# Editing a minibinder against an Hpt domain-containing protein

The target is an Hpt domain-containing protein from Gammaproteobacteria, and the sequence here may represent just one domain of it. Its binding site lies on helices that mix hydrophobic side chains with polar and acidic ones.

Target sequence: MTSDQLLILPLLDKSVIQTMSNDVGADTCQQLSLLFIHELEQLLQKISLAIEQQQVSDVIDAVHILKNSAALYGAARLAWIASEIHEDTSYTTTELLQRSGDLVNIAQQTLFRYQAHFKDENKRKGFND

Starting minibinder, 82 residues long: SKFIKKLKKLLKEIKELIKESNPLELYFLYRNLYIAEKKLENILDDDDDDDDEEEEIEDLIDELRDLMEEIKRQIKKQLKKQ

Computed backbone of the complex, before any changes:
């Protein structure tokens, strides 16, 4: 899969957010999404550190958690690259770490997209700390 | 069916899963139960005439719906404790 094909997938799939809102109500959906944003921030820090330290097993473990969470909460582009990294056994260590850097970039874009979607007050509450 | 047997196995352990799960994990469980409930509804629509099988599937659907409501209550309860 090339970088151009990844750009077709949305950073935030609104239909998944709508499904969650229908399932649990708008207020609960917002609270779950804020927890997802918090989890993504923590996983992003762990992945970035593991890449810097070249600790491949730590990268894979964090990416595995991220794959499932991103898919559930509608972060389709992030879920796709996390799935690629977690499931592709043909990567060398260098290729995996480089592709994990691509994942970090997409995760940062995903964070910004979710923060914008859930408005400034949620952003201030979730990210001023 | 093999799906129904696996579902019944999961349901035996479901109360502990609900108790041990955080809000993000609870919503994941909710979505899996929703998918299972929709599969059972499709089985009812496709069928068929065996009244005993239909009653079993309807009972499973009712159980899934009750668990899904319990999961929603637990999500809201845990989110309020913060």
């Amino acid at each position: 899969m090339t970088s151009d094909q990844l750009l077709i997938l949305p950073l935030l799939d609104k239909s998944v957010i709508q499904t969650m809102s229908n399932d649990v109500g708008a207020d609960t959906c917002q609270q779950l999404s804020l927890l997802f944003i918090h989890e993504l921030e923590q996983l992003l820090q762990k992945i970035s550190l593991a890449i810097e330290q070249q600790q491949v097993s730590d990268v894979i473990d964090a990416v595995h958690i991220l794959k499932n969470s991103a898919a559930l909460y509608g972060a389709a582009r992030l879920a796709w690259i996390a799935s690629e990294i977690h499931e592709d056994t043909s990567y060398t260590t260098t290729e995996l770490l480089q592709r994990s850097g691509d994942l970090v970039n997409i995760a940062q874009q995903t964070l910004f997209r979710y923060q914008a979607h859930f408005k400034d007050e949620n952003k201030r509450k979730g990210f001023n700390d | 069916s093999k799906f129904i047997k696996k579902l019944k196995k999961l349901l035996k352990e479901i109360k502990e899963l609900i108790k041990e799960s955080n809000p993000l994990e609870l919503y994941f469980l909710y979505r899996n139960l929703y998918i299972a409930e929709k599969k059972l509804e499709n089985i009812l629509d496709d069928d068929d005439d065996d009244d005993d099988e239909e009653e079993e599937i309807e009972d499973l659907i009712d159980e899934l719906r009750d668990l899904m409501e319990e999961i929603k209550r637990q999500i809201k309860k845990q989110l309020k404790k913060q």

All structures and effects on binding described here are computed rather than measured.

The starting binder meets the target through its second and third helices. From helix 2, Pro23 and Leu24 rest on target Leu35, Tyr27 lies against a patch around target Met20, Phe28 touches target Leu72, and Tyr30 and Arg31 meet target Asp23. From helix 3, Lys72 reaches target Val24 and Leu79 reaches target Gln31. Each round edits the best design so far, called the incumbent, and is judged against it.

## Round 1: Tyrosine in place of Arg31, histidine in place of Lys76

Tyrosine in place of Arg31, together with histidine in place of Lys76, is predicted to weaken binding greatly. On helix 2, the tyrosine still touches target Leu72 but, being uncharged, cannot keep arginine's salt bridge to target Asp23. Binder Tyr27 also loses its hydrogen bond and packing with that aspartate. Position 76, on helix 3, only grazes the target before and after. The losses around the aspartate are a plausible cause, though this round cannot separate the edits. Neither is kept.

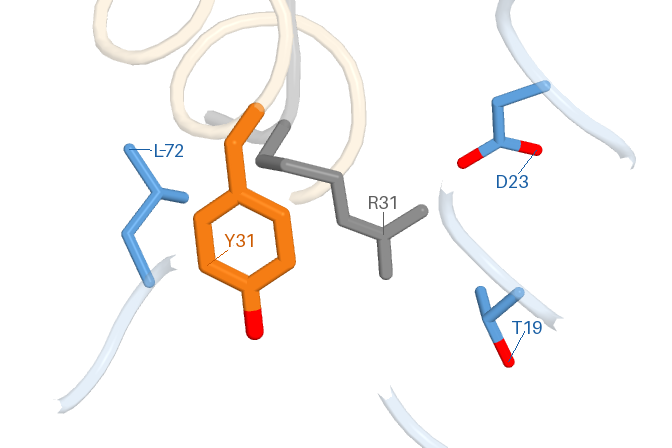
Tyrosine (orange) in place of binder Arg31 (gray), with target Thr19, Asp23 and Leu72 in blue. Dashes in these pictures mark polar contacts in a single prediction; some don't hold up in repeat predictions, and the text doesn't count them.

## Round 2: Leucine in place of Tyr27

Leucine in place of Tyr27 is computed to be highly unfavorable. This helix 2 tyrosine lies against target Met20, Asp23, Val24, Leu32 and Leu72, and hydrogen-bonds to the aspartate. With leucine, the binder cannot be placed reliably. A shorter side chain without a hydroxyl probably cannot serve both the hydrophobic patch and the acid, and the incumbent stays.

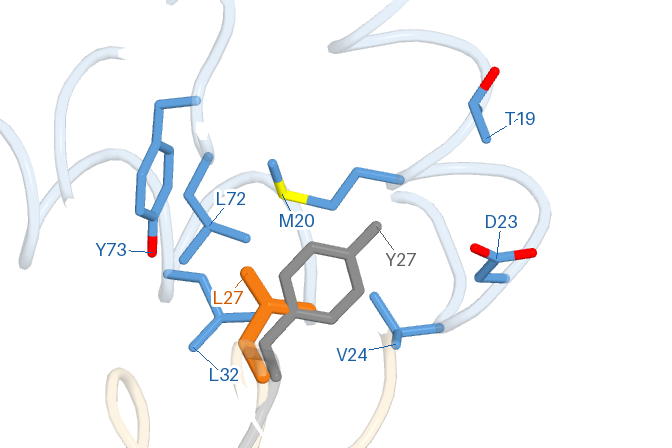
Leucine in place of binder Tyr27, among target residues including Met20, Asp23, Val24, Leu32 and Leu72.

## Round 3: Arginine in place of Lys72, tyrosine in place of Lys77

Arginine in place of Lys72 and tyrosine in place of Lys77, both on helix 3, are together predicted to strengthen binding. The arginine keeps lysine's contact with target Val24 and adds a hydrogen bond to the backbone of target Asp23, a role suited to its long reach and several donor groups. Position 77 makes no lasting target contact in either form. The new bond may explain the gain, but neither edit is tested alone. Both enter the new incumbent.

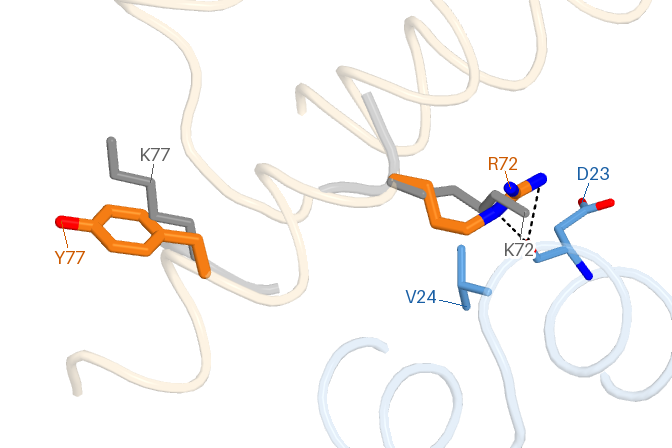
Arginine in place of binder Lys72 and tyrosine in place of binder Lys77, with target Asp23 and Val24.

## Round 4: Glutamine in place of Tyr30

With glutamine in place of Tyr30, binding is predicted to weaken sharply. The tyrosine, on helix 2, leans on target Asp23, whereas the variant yields no trustworthy model of the complex. A flexible amide may be a poor substitute for the broad, rigid ring. The edit is dropped.

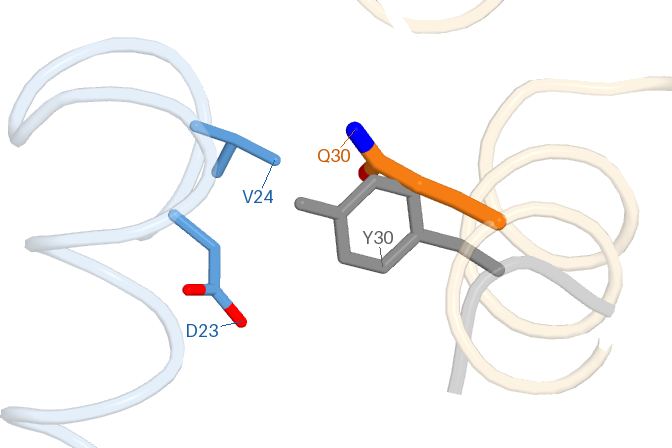
Glutamine in place of binder Tyr30, with target Asp23 and Val24.

## Round 5: Glutamate in place of Tyr30, proline in place of Arg31

Glutamate in place of Tyr30 plus proline in place of Arg31 is computed to be very unfavorable. Both original residues engage target Asp23, the arginine also touches target Leu72, and the variant's placement is uncertain. Glutamate could repel the aspartate, while proline cannot form the salt bridge and may distort helix 2. The incumbent stands.

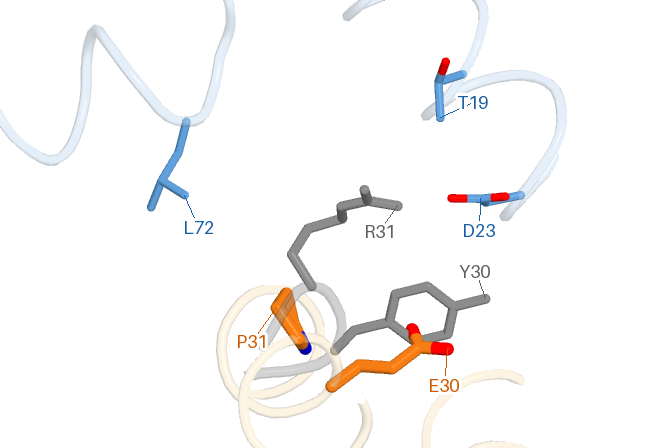
Glutamate in place of binder Tyr30 and proline in place of binder Arg31, with target Thr19, Asp23 and Leu72.

## Round 6: Aspartate in place of Tyr30

Aspartate in place of Tyr30 is predicted to weaken binding severely. Where the ring rested on target Asp23, the short acid makes no stable contact. Binder Tyr27 also stops packing against that target residue, although binder Arg72 begins to. Charge repulsion may contribute, but since neutral glutamine also fares badly, losing the ring is the likelier shared cause. Tyrosine is retained.

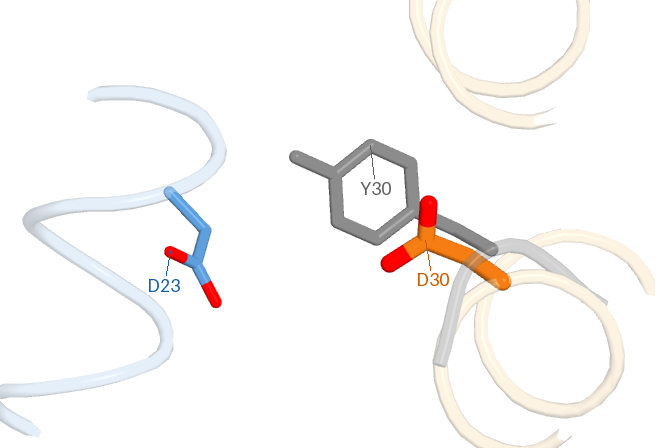
Aspartate in place of binder Tyr30, with target Asp23.

## Round 7: Tryptophan in place of Ile75, arginine in place of Gln82

Combining tryptophan in place of Ile75 with arginine in place of Gln82 is computed to be strongly unfavorable. In the incumbent, Ile75 on helix 3 sits against target Leu32, and the terminal Gln82 just brushes target Leu35. The variant has no dependable bound arrangement. Tryptophan may be too bulky for the space, though the arginine could share the blame. Both are discarded.

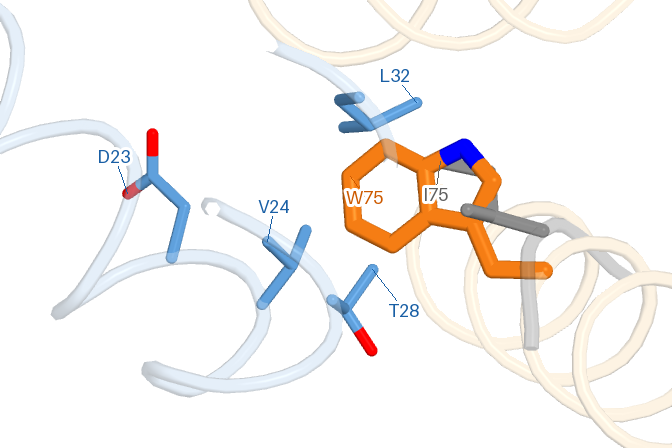
Tryptophan in place of binder Ile75, overlaid on the earlier design's pose, with target Asp23, Val24, Thr28 and Leu32.

## Round 8: Leucine in place of Tyr27, histidine in place of Tyr30

Leucine in place of Tyr27, now with histidine in place of Tyr30, is predicted to weaken binding greatly. Both tyrosines touch target Asp23, and in this incumbent Tyr27 also reaches target Tyr73. The new contacts cannot be read with confidence. The leucine was damaging alone, so this rejected pair says little about histidine.

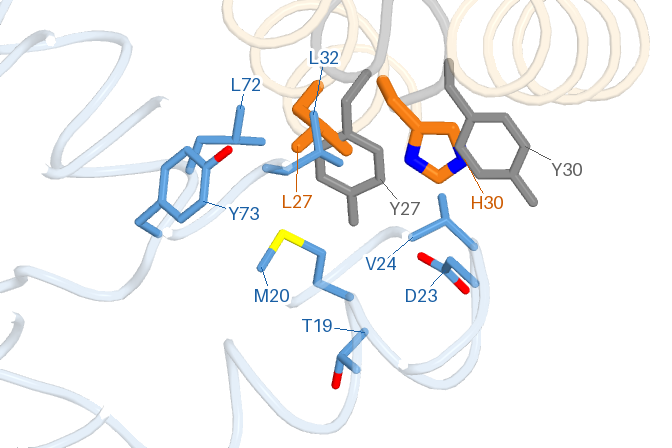
Leucine in place of binder Tyr27 and histidine in place of binder Tyr30, with target residues including Met20, Asp23, Leu72 and Tyr73.

## Round 9: Leucine in place of Phe28, arginine in place of Leu79

Leucine in place of Phe28 and arginine in place of Leu79 are jointly computed to be highly unfavorable. Beforehand, binder Phe28 touches target Leu72, and binder Leu79 lies along target Thr28, Gln31 and Leu32. Afterward, the complex is too uncertain to interpret. A charge near target Leu32 could be costly, as could the lost ring. Neither edit goes forward.

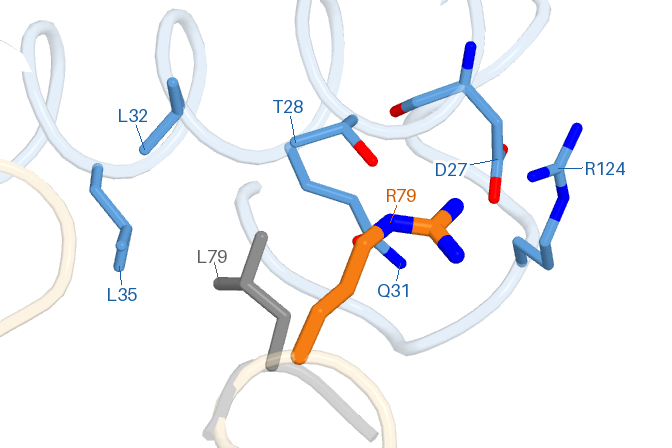
Arginine in place of binder Leu79, overlaid on the earlier design's pose, with target residues including Thr28, Gln31 and Leu32.

## Round 10: Methionine in place of Leu24, leucine in place of Tyr27

With methionine in place of Leu24 and leucine in place of Tyr27, predicted binding weakens steeply. Binder Leu24, on helix 2, nestles against target Leu35, Phe36, Glu39 and Tyr73, next to the patch that binder Tyr27 covers. No reliable pose emerges for the variant. Losing the tyrosine could account for this, leaving methionine's effect unknown. The incumbent remains.

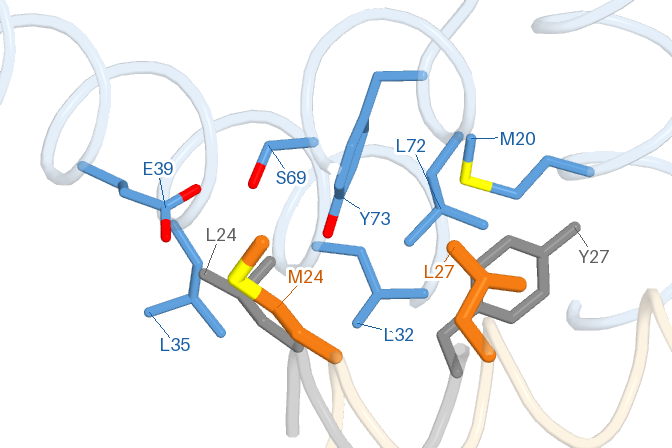
Methionine in place of binder Leu24 and leucine in place of binder Tyr27, with target residues including Met20, Leu35, Glu39 and Tyr73.

## Round 11: Glutamate in place of Lys5

Glutamate in place of Lys5 is computed to be roughly neutral. This position lies on helix 1, and neither side chain makes sustained contact with the target, which probably explains why reversing the charge matters so little. The edit is not adopted.

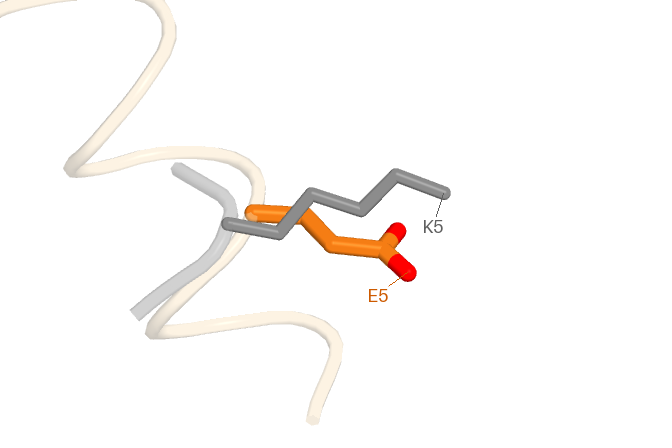
Glutamate in place of binder Lys5, with no target residue near enough to be drawn.

## Round 12: Arginine in place of Tyr27

Arginine in place of Tyr27 is predicted to weaken binding drastically. Arginine could in principle pair with target Asp23, but the variant cannot be positioned convincingly. Like leucine, it lacks the aromatic ring that spreads over target Met20, Val24, Leu32, Leu72 and Tyr73, which suggests that this coverage matters. Tyrosine stays.

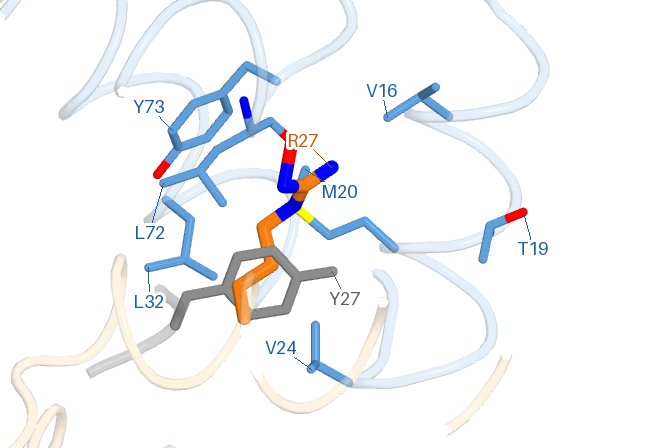
Arginine in place of binder Tyr27, with target residues including Met20, Val24, Leu32, Leu72 and Tyr73.

## Round 13: Leucine in place of Phe28, histidine in place of Arg72

Pairing leucine in place of Phe28 with histidine in place of Arg72 is computed to be very unfavorable. The leucine preserves contact with target Leu72. The histidine still touches target Val24 and hydrogen-bonds to its backbone, rather than to that of target Asp23. These small shifts do not explain so large a loss, and the pair is set aside.

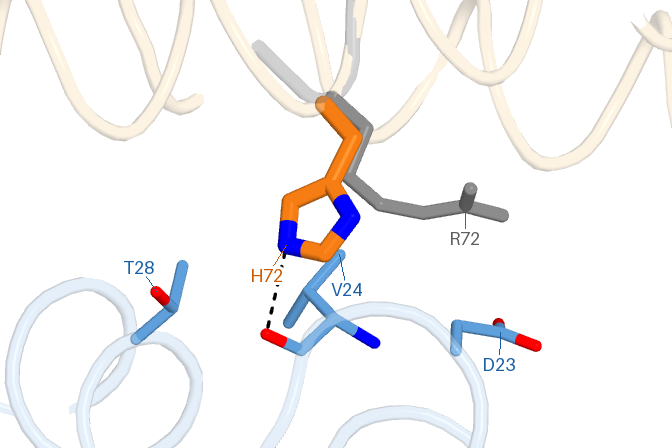
Histidine in place of binder Arg72, with target Asp23, Val24 and Thr28.

## Round 14: Arginine in place of Phe28

Arginine in place of Phe28 is predicted to strengthen binding. Both side chains rest on target Leu72, so the contacts do not account for the gain. Possibly arginine's hydrocarbon stem supplies the packing while its charged tip is more comfortable in water than a phenyl ring. This variant becomes the incumbent.

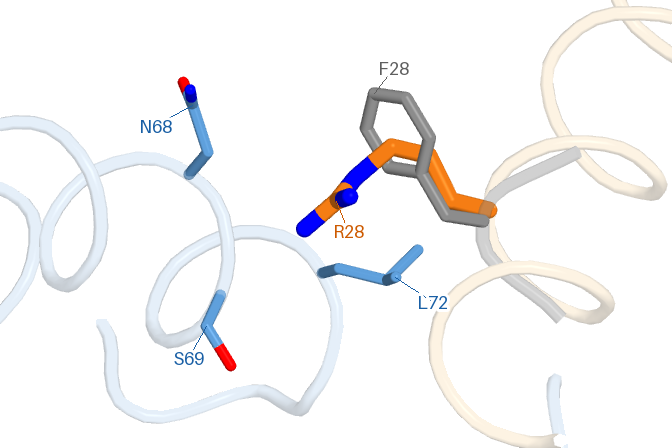
Arginine in place of binder Phe28, with target Asn68, Ser69 and Leu72.

## Round 15: Valine in place of Ile75, aspartate in place of Gln82

Valine in place of Ile75 with aspartate in place of Gln82 is computed to be unfavorable. The valine still meets target Leu32, but the aspartate gives up glutamine's faint touch on target Leu35. Binder Tyr27 loses contact with target Tyr73, while binder Leu79 gains contact with target Thr28. The smaller valine may let the helices settle differently, though its effect is not isolated. Both edits are dropped.

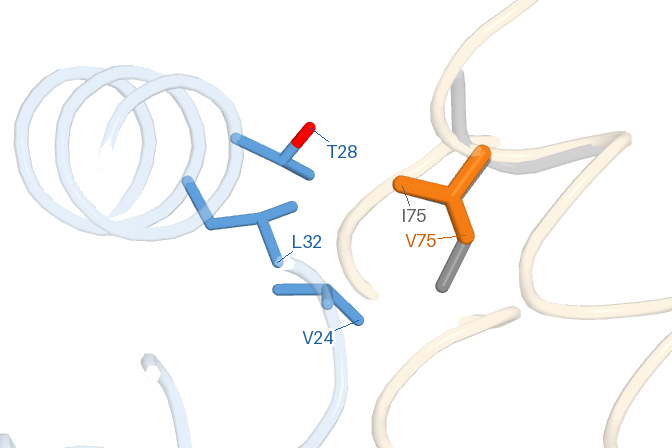
Valine in place of binder Ile75, with target Val24, Thr28 and Leu32.

## Round 16: Asparagine in place of Arg31

Asparagine in place of Arg31 is predicted to weaken binding. Contact with target Leu72 survives, but the salt bridge to target Asp23 disappears, as do binder Tyr27's hydrogen bond and packing with that residue. Binder Leu79 picks up target Thr28, apparently without compensating. The arginine, which is retained, may hold the aspartate where the tyrosine can reach it.

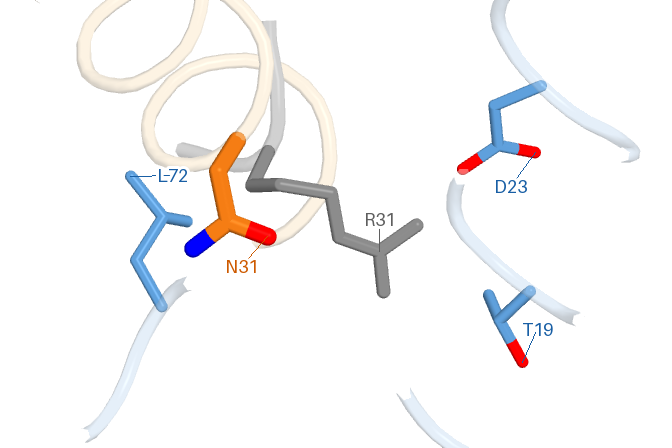
Asparagine in place of binder Arg31, with target Thr19, Asp23 and Leu72.

## Round 17: Tyrosine in place of Arg31

On its own, tyrosine in place of Arg31 is computed to be strongly unfavorable. The contacts change as they do with asparagine, and binder Pro23 also parts from target Leu35. Both neutral replacements keep touching target Leu72 yet let go of target Asp23, pointing to the missing charge as their common defect. The ring's bulk may add to the cost. The incumbent holds.

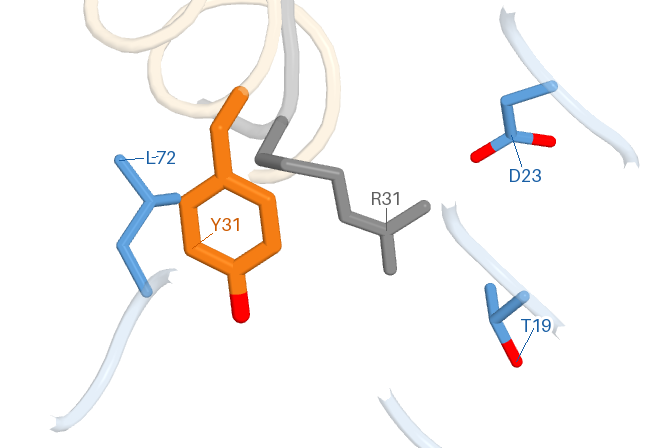
Tyrosine in place of binder Arg31, with target Thr19, Asp23 and Leu72.

## The resulting design

The best design carries arginine in place of Phe28, arginine in place of Lys72 and tyrosine in place of Lys77. It is predicted to bind far better than the start, and its interface is modelled with confidence.

Final sequence: SKFIKKLKKLLKEIKELIKESNPLELYRLYRNLYIAEKKLENILDDDDDDDDEEEEIEDLIDELRDLMEEIRRQIKYQLKKQ

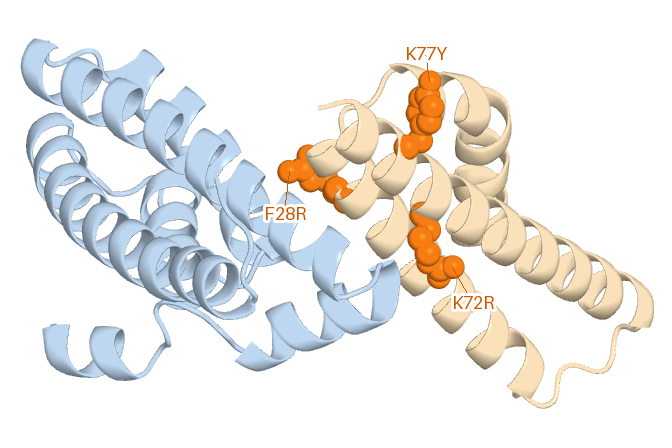
The whole final complex, with the target pale blue, the binder pale orange and side chains that differ from the start as orange spheres.

## What this target wants from a binder

The predictions favor a binder that surrounds target Asp23 while covering the neighboring hydrophobic patch. On helix 2, that means tyrosine at position 27 for broad packing and a hydrogen bond, tyrosine at 30 to lie against the aspartate, and arginine at 31 for the salt bridge. At binder position 28, beside target Leu72, arginine is preferred to phenylalanine. On helix 3, Arg72 bonds to the aspartate's backbone, although its gain is seen only alongside binder Tyr77.

Binder Pro23, Leu24, Ile75 and Leu79 extend the interface with nonpolar packing around target Gln31, Leu32 and Leu35. None is edited alone, so their exact requirements are less certain.

The predictions argue against removing either interface tyrosine, putting an acid at position 30 or neutralizing position 31. More tentatively, from paired edits, they disfavor resizing Ile75, charging position 79, or using leucine at 28 or histidine at 72.